The starting design is a nanobody that sits against a helical surface of its target, the terminase small subunit, holding on mainly through CDR2 and CDR3. All structures and binding outcomes here are computed, not measured in a laboratory.

Target sequence: MSTFAVFGMTLDVAMAEARKTIKTTRPDPKRPGHKIELSVEDWLIKVTQKAEQIMGGVRLKQLSPLFDAPQYAEHFIELARKGSKCRDMRIKAKRALLDAQGEPLINPKTKAPKVGFTEWPPKEESKVAVAPAQRV

Starting design: QLQLVESGGGLVQPGGSLRLSCEASGFTGIIILVGWYRQAPGKQRELVAFISFDGWLYYADSVKGRFTISRDNAKNTVYLQMNSLRPEDTAIYYCAALTRKGGEFRRYWGKGTPVTVSS

Computed backbone of the complex, before any changes:
Amino acid sequence: MSTFAVFGMTLDVAMAEARKTIKTTRPDPKRPGHKIELSVEDWLIKVTQKAEQIMGGVRLKQLSPLFDAPQYAEHFIELARKGSKCRDMRIKAKRALLDAQGEPLINPKTKAPKVGFTEWPPKEESKVAVAPAQRV
Amino acid sequence: QLQLVESGGGLVQPGGSLRLSCEASGFTGIIILVGWYRQAPGKQRELVAFISFDGWLYYADSVKGRFTISRDNAKNTVYLQMNSLRPEDTAIYYCAALTRKGGEFRRYWGKGTPVTVSS
């Protein structure tokens, strides 16, 4: 496995999503079926409220391109924190997904190995916790 | 509370340039945008330009191509570069901010800085 990406949510990304979602018009109360333009300030108020809703949620988004080493993903997080409010930032490794026996999960339709993101690095607590027994 | 301090106003000849500054201090919420309004004698205050916290820009049609708004986050300062000034730009220029704190939107105003464009 050789590629890594940053997942999380930032206020900048949430604002960009909100700008795509929040319309620049509203229904005209005097002319049913017609619309009037929001002022830029009123539109930004609505966008900000939507972005706060996104920041208060649990959904993550891929924030970075794929990197060949986790150190580049770590640097990306450092820069992102300097530039915006961040939520739930983590690095995931893109690799073949495995079943409980350590065998590749297979897409039943394509017969190809499933590829996906897994948490990286493994939690340090796994060394000190009573884990389910594994072979050897 | 949020304090906004403008500087850089003055007297300039038509065709000249000025750079206004607005330094923000004393706030613990989100400053959603910082911008400039102006009010000429006998007229209503009008929006000139603003910059949002994520860098989105707005300009009034009357100033597009002549004015440029920018921000220096390290100094908590927003600038308005005014080029090709005209007598019609004569006004008191106010820095303004829209904030979000505790579920509330609030607007704050500076005291204003006068700009006179005259021969």

Residues are numbered sequentially along each chain, not by an antibody scheme. In the binder's CDR2, Trp56 lies against the target's Arg19, Val40, Trp43 and Leu44. Binder Phe50 and Tyr58 also meet Val40, Phe53 covers target Leu11 and Met15, and Asp54 forms a salt bridge with Arg19. In CDR3, Phe105 rests on target Ile45, Thr48 and Gln49, while Arg100 and Arg107 pair with target Glu52 and Glu41, respectively. CDR1 adds Ile32 against target Thr48.

## Candidate 1

Phe105Pro: keep or toss, binding-wise? Toss; predicted binding worsens. The binder's phenylalanine spreads across target Ile45, Thr48 and Gln49, whereas proline offers less surface and constrains the backbone. Either could explain the loss, but this candidate cannot be placed reliably on the target, so its contacts are unknown.

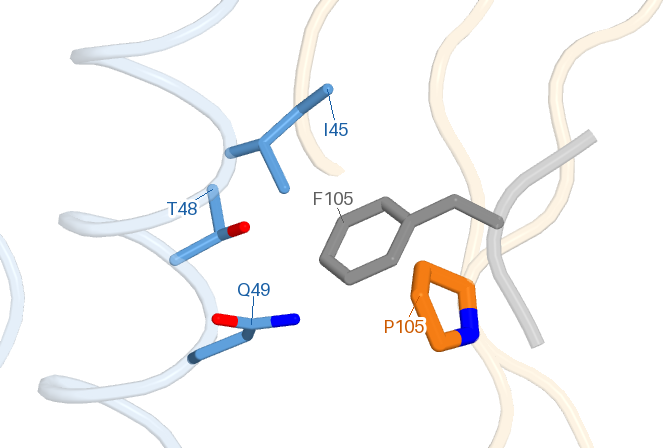
Phe105Pro beside target Ile45, Thr48 and Gln49, with the old side chain gray, the new one orange and the target's residues blue. Here and below, any dashes link polar atoms that lie close in one sampled model; the discussion ignores those that don't recur across predictions.

## Candidate 2

What's the binding verdict on Trp56Tyr/Tyr58Phe? Favorable: stronger binding is predicted, and both edits carry forward. Binder Tyr56 keeps target Arg19 and Trp43 but gives up Val40 and Leu44. Phe58 still covers Val40, and binder Ile32 now reaches Leu44. A ring without a hydroxyl may suit the nonpolar Val40 better, though neither edit can be credited alone.

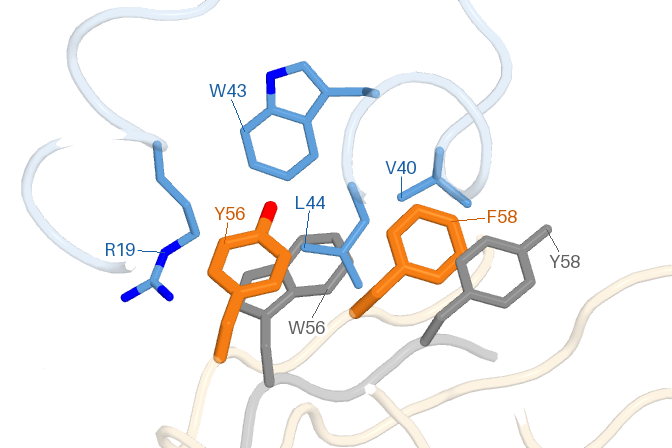
Trp56Tyr/Tyr58Phe with target Arg19, Val40, Trp43 and Leu44.

## Candidate 3

Does Phe50Val help, hurt or make no difference? It helps predicted binding, giving the best design so far. Valine keeps the phenylalanine's contact with target Val40 but not with Leu44, which binder Ile32 also leaves. Lost contacts do not explain a gain; perhaps the smaller side chain relieves crowding.

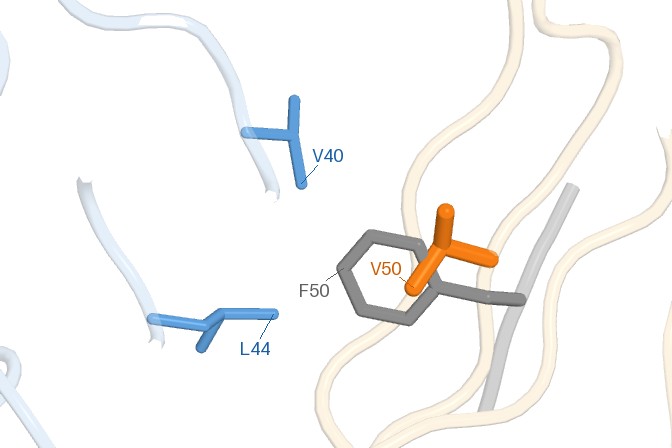
Phe50Val next to target Val40 and Leu44.

## Candidate 4

Would Tyr56Glu/Arg107Asn likely compromise the binder's hold on the target? Yes, the predicted hold is far weaker. In the best design so far, Tyr56 lies against target Arg19, Trp43 and Leu44, and Arg107 pairs with target Glu41. No dependable binding arrangement emerges for the candidate, but giving up both an aromatic face and a complementary charge is plausibly costly.

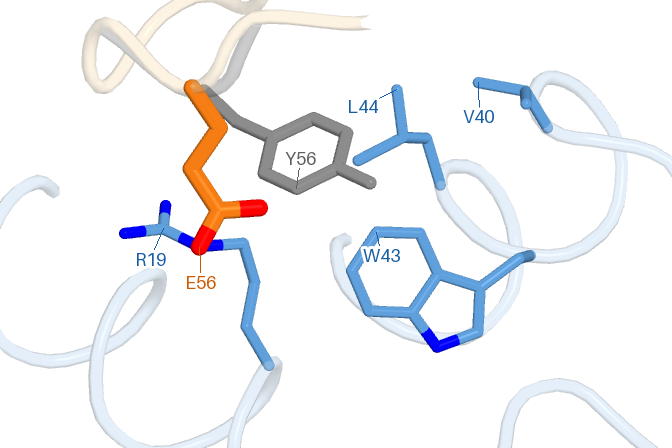
Tyr56Glu, overlaid on the earlier design's pose, with target Arg19, Val40, Trp43 and Leu44.

## Candidate 5

Should Ile30Leu/Tyr56Trp be kept or tossed? Kept; computed binding improves. Binder residue 30 only grazes target Leu11, whether isoleucine or leucine. Tryptophan at 56 retains target Arg19, Trp43 and Leu44 and adds Val40. Its broader ring is a plausible source of the gain, although a contribution from Leu30 cannot be excluded.

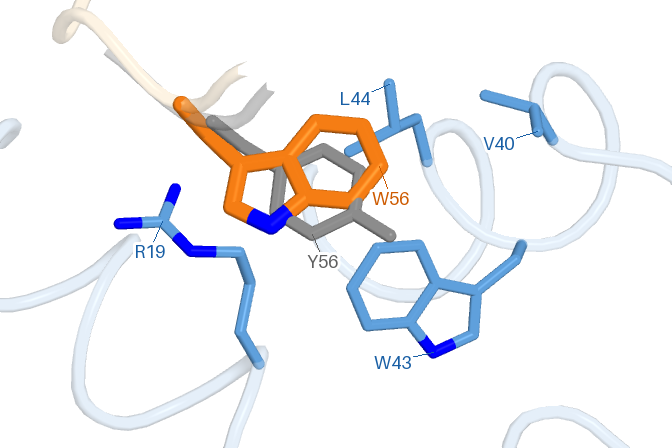
Tyr56Trp among target Arg19, Val40, Trp43 and Leu44.

## Candidate 6

What's the verdict on Val50Phe/Phe53Ile? Unfavorable: predicted binding is weaker. Ile53 keeps target Met15 but loses Leu11, which the phenylalanine also covers. Phe50 extends beyond target Val40 to Leu44, while binder Trp56 leaves Leu44, Leu47 leaves Val40 and Leu98 leaves target Ile45. This fits the idea that bulk at 50 displaces its neighbors, though either edit may be responsible.

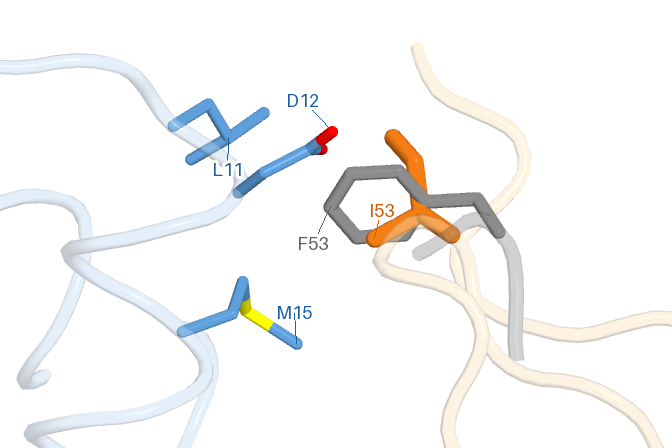
Phe53Ile near target Leu11, Asp12 and Met15.

## Candidate 7

How does Val50Trp/Trp56Tyr rate: helpful, harmful or neutral? Harmful, with a large predicted loss. Trp50 adds target Leu44 to valine's contact with Val40, but the smaller ring at 56 loses both. Binder Leu47 and Leu98 again part from target Val40 and Ile45. Since Tyr56 appears in earlier improved designs, crowding at 50 is a reasonable suspect.

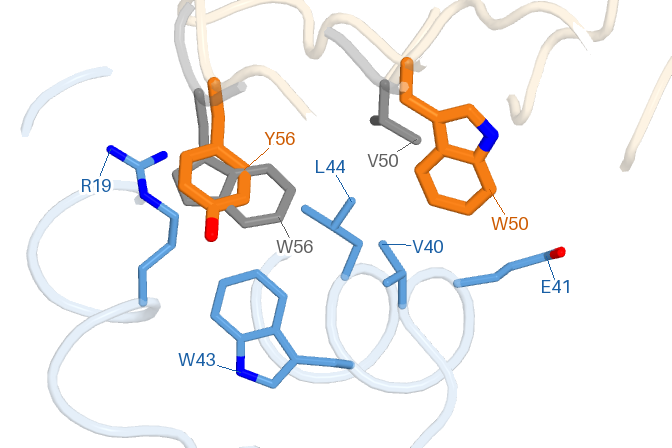
Val50Trp/Trp56Tyr with target Arg19, Val40, Glu41, Trp43 and Leu44.

## Candidate 8

Is Phe53His/Leu98Gln likely to loosen the binder's grip? Yes, the modelled grip is much weaker. Residue 53 leaves target Leu11 and Met15 to hydrogen-bond with target Asp12 and the backbone of Gly83. Residue 98 trades packing against target Ile45 for a hydrogen bond to Thr48. The whole binder shifts, and the new polar contacts apparently fail to repay the lost nonpolar ones.

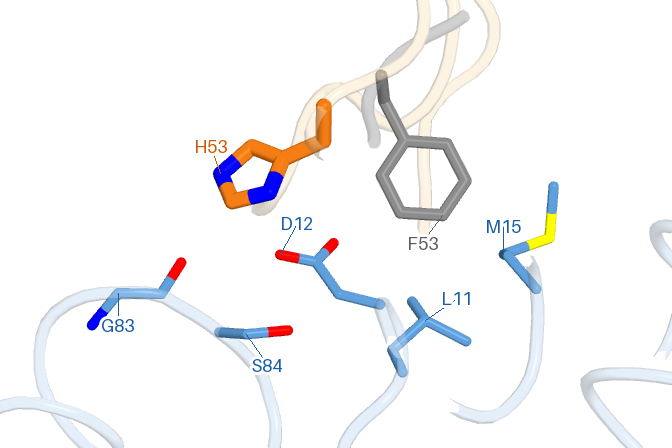
Phe53His with target Leu11, Asp12, Met15, Gly83 and Ser84.

## Candidate 9

Phe58Gln/Arg100Tyr: keep or toss? Toss; predicted binding falls sharply. The edits remove the binder's ring on target Val40 and the positive charge paired with target Glu52. Both losses could matter, but where this candidate sits is too uncertain to say what the replacements touch.

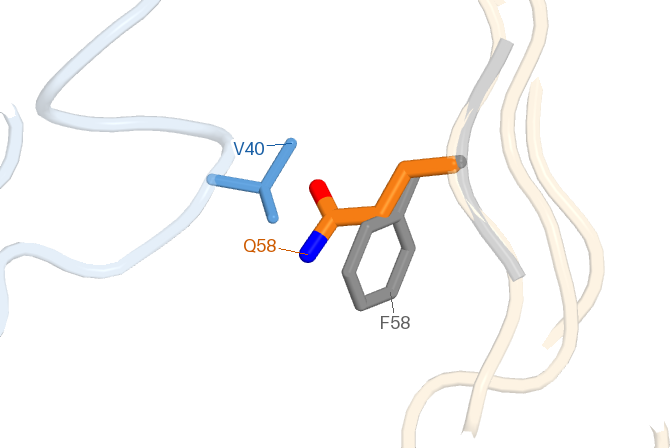
Phe58Gln, overlaid on the earlier design's pose, beside target Val40.

## Candidate 10

Where does the verdict fall on Trp56Gln/Arg100Lys? Firmly against: far weaker binding is predicted. Gln56 keeps target Arg19 but loses the tryptophan's contacts with Val40, Trp43 and Leu44, although binder Phe58 picks up Trp43. Lys100 preserves the salt bridge to target Glu52, so suspicion falls more on position 56, without clearing the lysine.

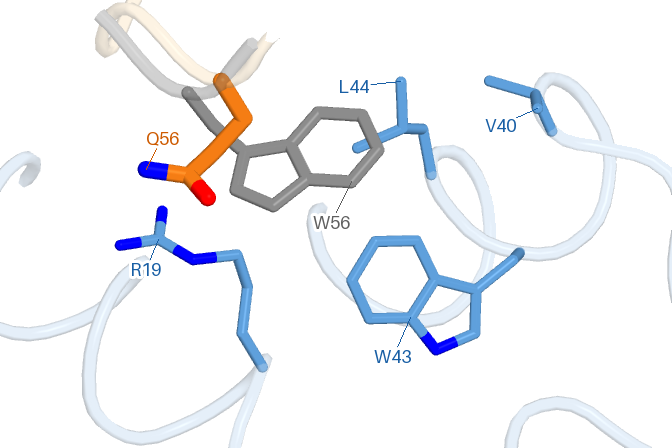
Trp56Gln facing target Arg19, Val40, Trp43 and Leu44.

## Candidate 11

Does Ser52Arg/Phe105Trp help, hurt or leave binding alone? It hurts predicted binding badly. Binder Ser52 only brushes target Arg19, so an arginine there could bring like charges together. Tryptophan might also overfill the place of Phe105 on target Ile45, Thr48 and Gln49. With no trustworthy placement for the candidate, both ideas remain conjecture.

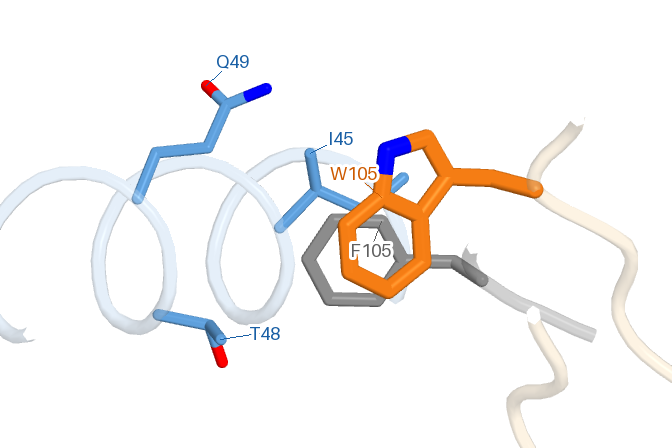
Phe105Trp beside target Ile45, Thr48 and Gln49.

## Candidate 12

Would Ile32Phe compromise the hold on the target? Yes, it is expected to weaken it greatly. The ring keeps isoleucine's contact with target Thr48 and adds Leu44, while binder Asp54 loses its packing against target Asp12. These changes hardly explain so large a drop, but the ring may be too bulky for the rest of the interface to settle.

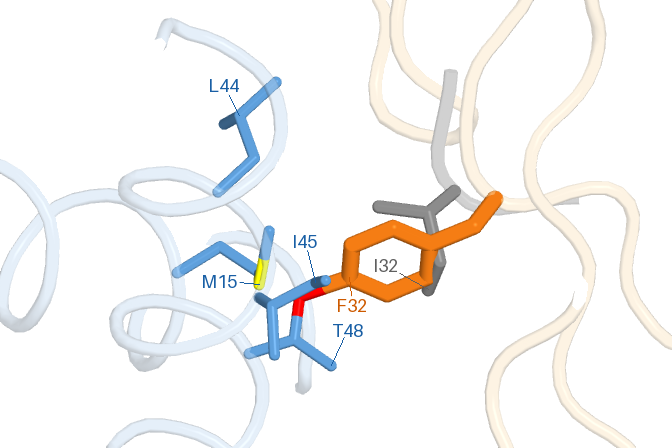
Ile32Phe among target Met15, Leu44, Ile45 and Thr48.

## Candidate 13

Is Ser52Thr/Leu98Ile one to keep or to toss? Keep; predicted binding improves, making this the best design so far. Where serine merely skims target Arg19, threonine, with its extra methyl group, rests against target Leu44. Residue 98 moves its contact from target Ile45 to Glu41. Both new side chains branch near the backbone and may fit more snugly, but their separate effects are unknown.

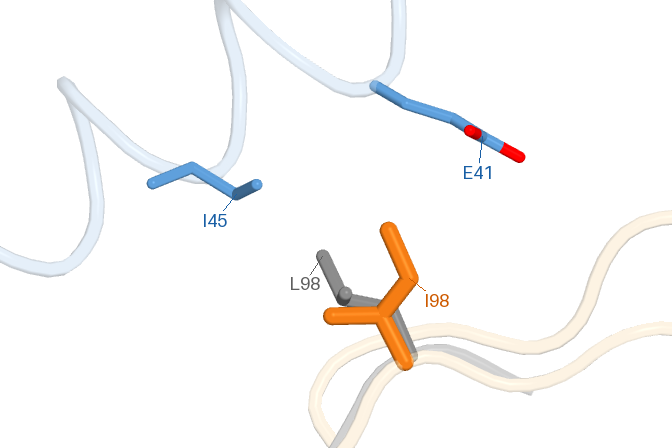
Leu98Ile next to target Glu41 and Ile45.

## Candidate 14

What's the binding verdict on Phe58Met/Ile98Gln? Unfavorable: computed binding weakens. Met58 still meets target Val40, and Gln98 keeps target Glu41 while adding a hydrogen bond to its backbone and contact with Ile45. However, binder Trp56 slips off target Val40 and Leu44. That loss, or the cost of taking a polar amide out of water, may outweigh the additions.

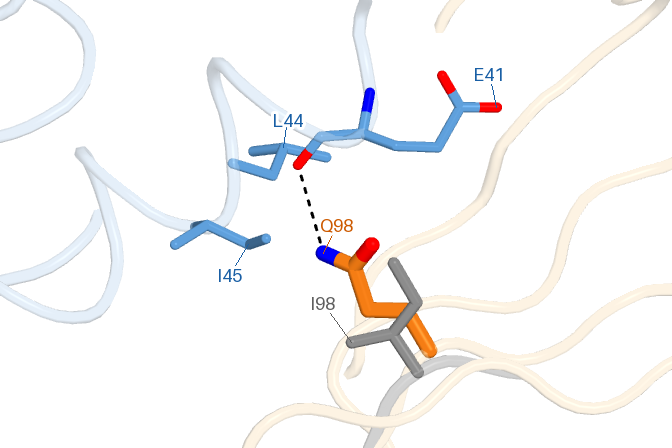
Ile98Gln with target Glu41, Leu44 and Ile45.

## Candidate 15

How does Trp56Met/Phe105Ser rate: a help, a hindrance or neither? A major hindrance to predicted binding. Met56 retains target Arg19 and Trp43 but loses Val40 and Leu44, and Ser105 retains target Ile45 but loses Thr48 and Gln49. Binder Ile32 and Ile98 gain contact with Ile45, seemingly too little to replace the broad aromatic surfaces.

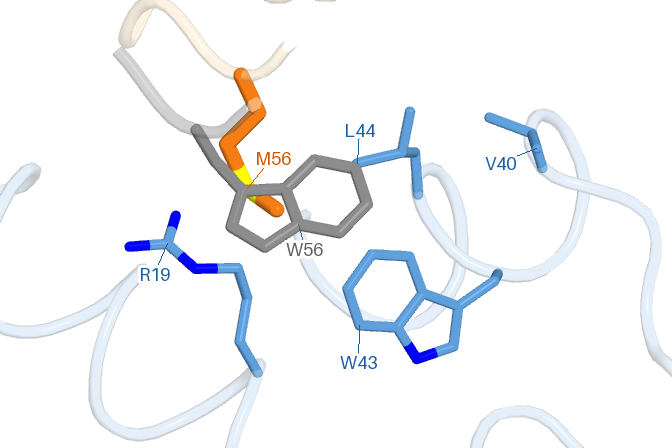
Trp56Met against target Arg19, Val40, Trp43 and Leu44.

## What this target wants

The best design overall is candidate 13, which is predicted to bind far better than the start and differs from it by Ile30Leu/Phe50Val/Ser52Thr/Tyr58Phe/Leu98Ile. Its interface is modelled with confidence.

Final design: QLQLVESGGGLVQPGGSLRLSCEASGFTGLIILVGWYRQAPGKQRELVAVITFDGWLFYADSVKGRFTISRDNAKNTVYLQMNSLRPEDTAIYYCAAITRKGGEFRRYWGKGTPVTVSS

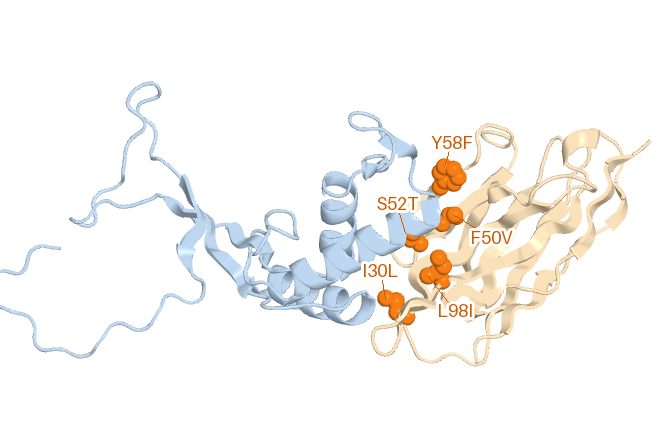
The final complex, with the target pale blue, the binder pale orange and side chains that differ from the start as orange spheres.

The predictions favor aromatic side chains spread over the target's helices: binder Trp56 across target Arg19, Val40, Trp43 and Leu44, Phe53 on Leu11 and Met15, Phe58 on Val40, and Phe105 on Ile45, Thr48 and Gln49. Between these rings they favor compact, branched residues, with binder Val50 near target Val40, Thr52 and Leu33 on Leu44, Ile32 on Thr48 and Ile98 on Glu41.

The favored designs also keep complementary charges, pairing binder Asp54, Arg100 and Arg107 with target Arg19, Glu52 and Glu41, respectively, though no candidate isolates these salt bridges.

The predictions argue against large rings at binder positions 32 and 50, proline at 105 and, on the less direct evidence of paired edits, polar replacements at 53, 56, 58, 98 and 105. On this surface, they favor preserving the nonpolar packing over adding a contact or hydrogen bond that disturbs it.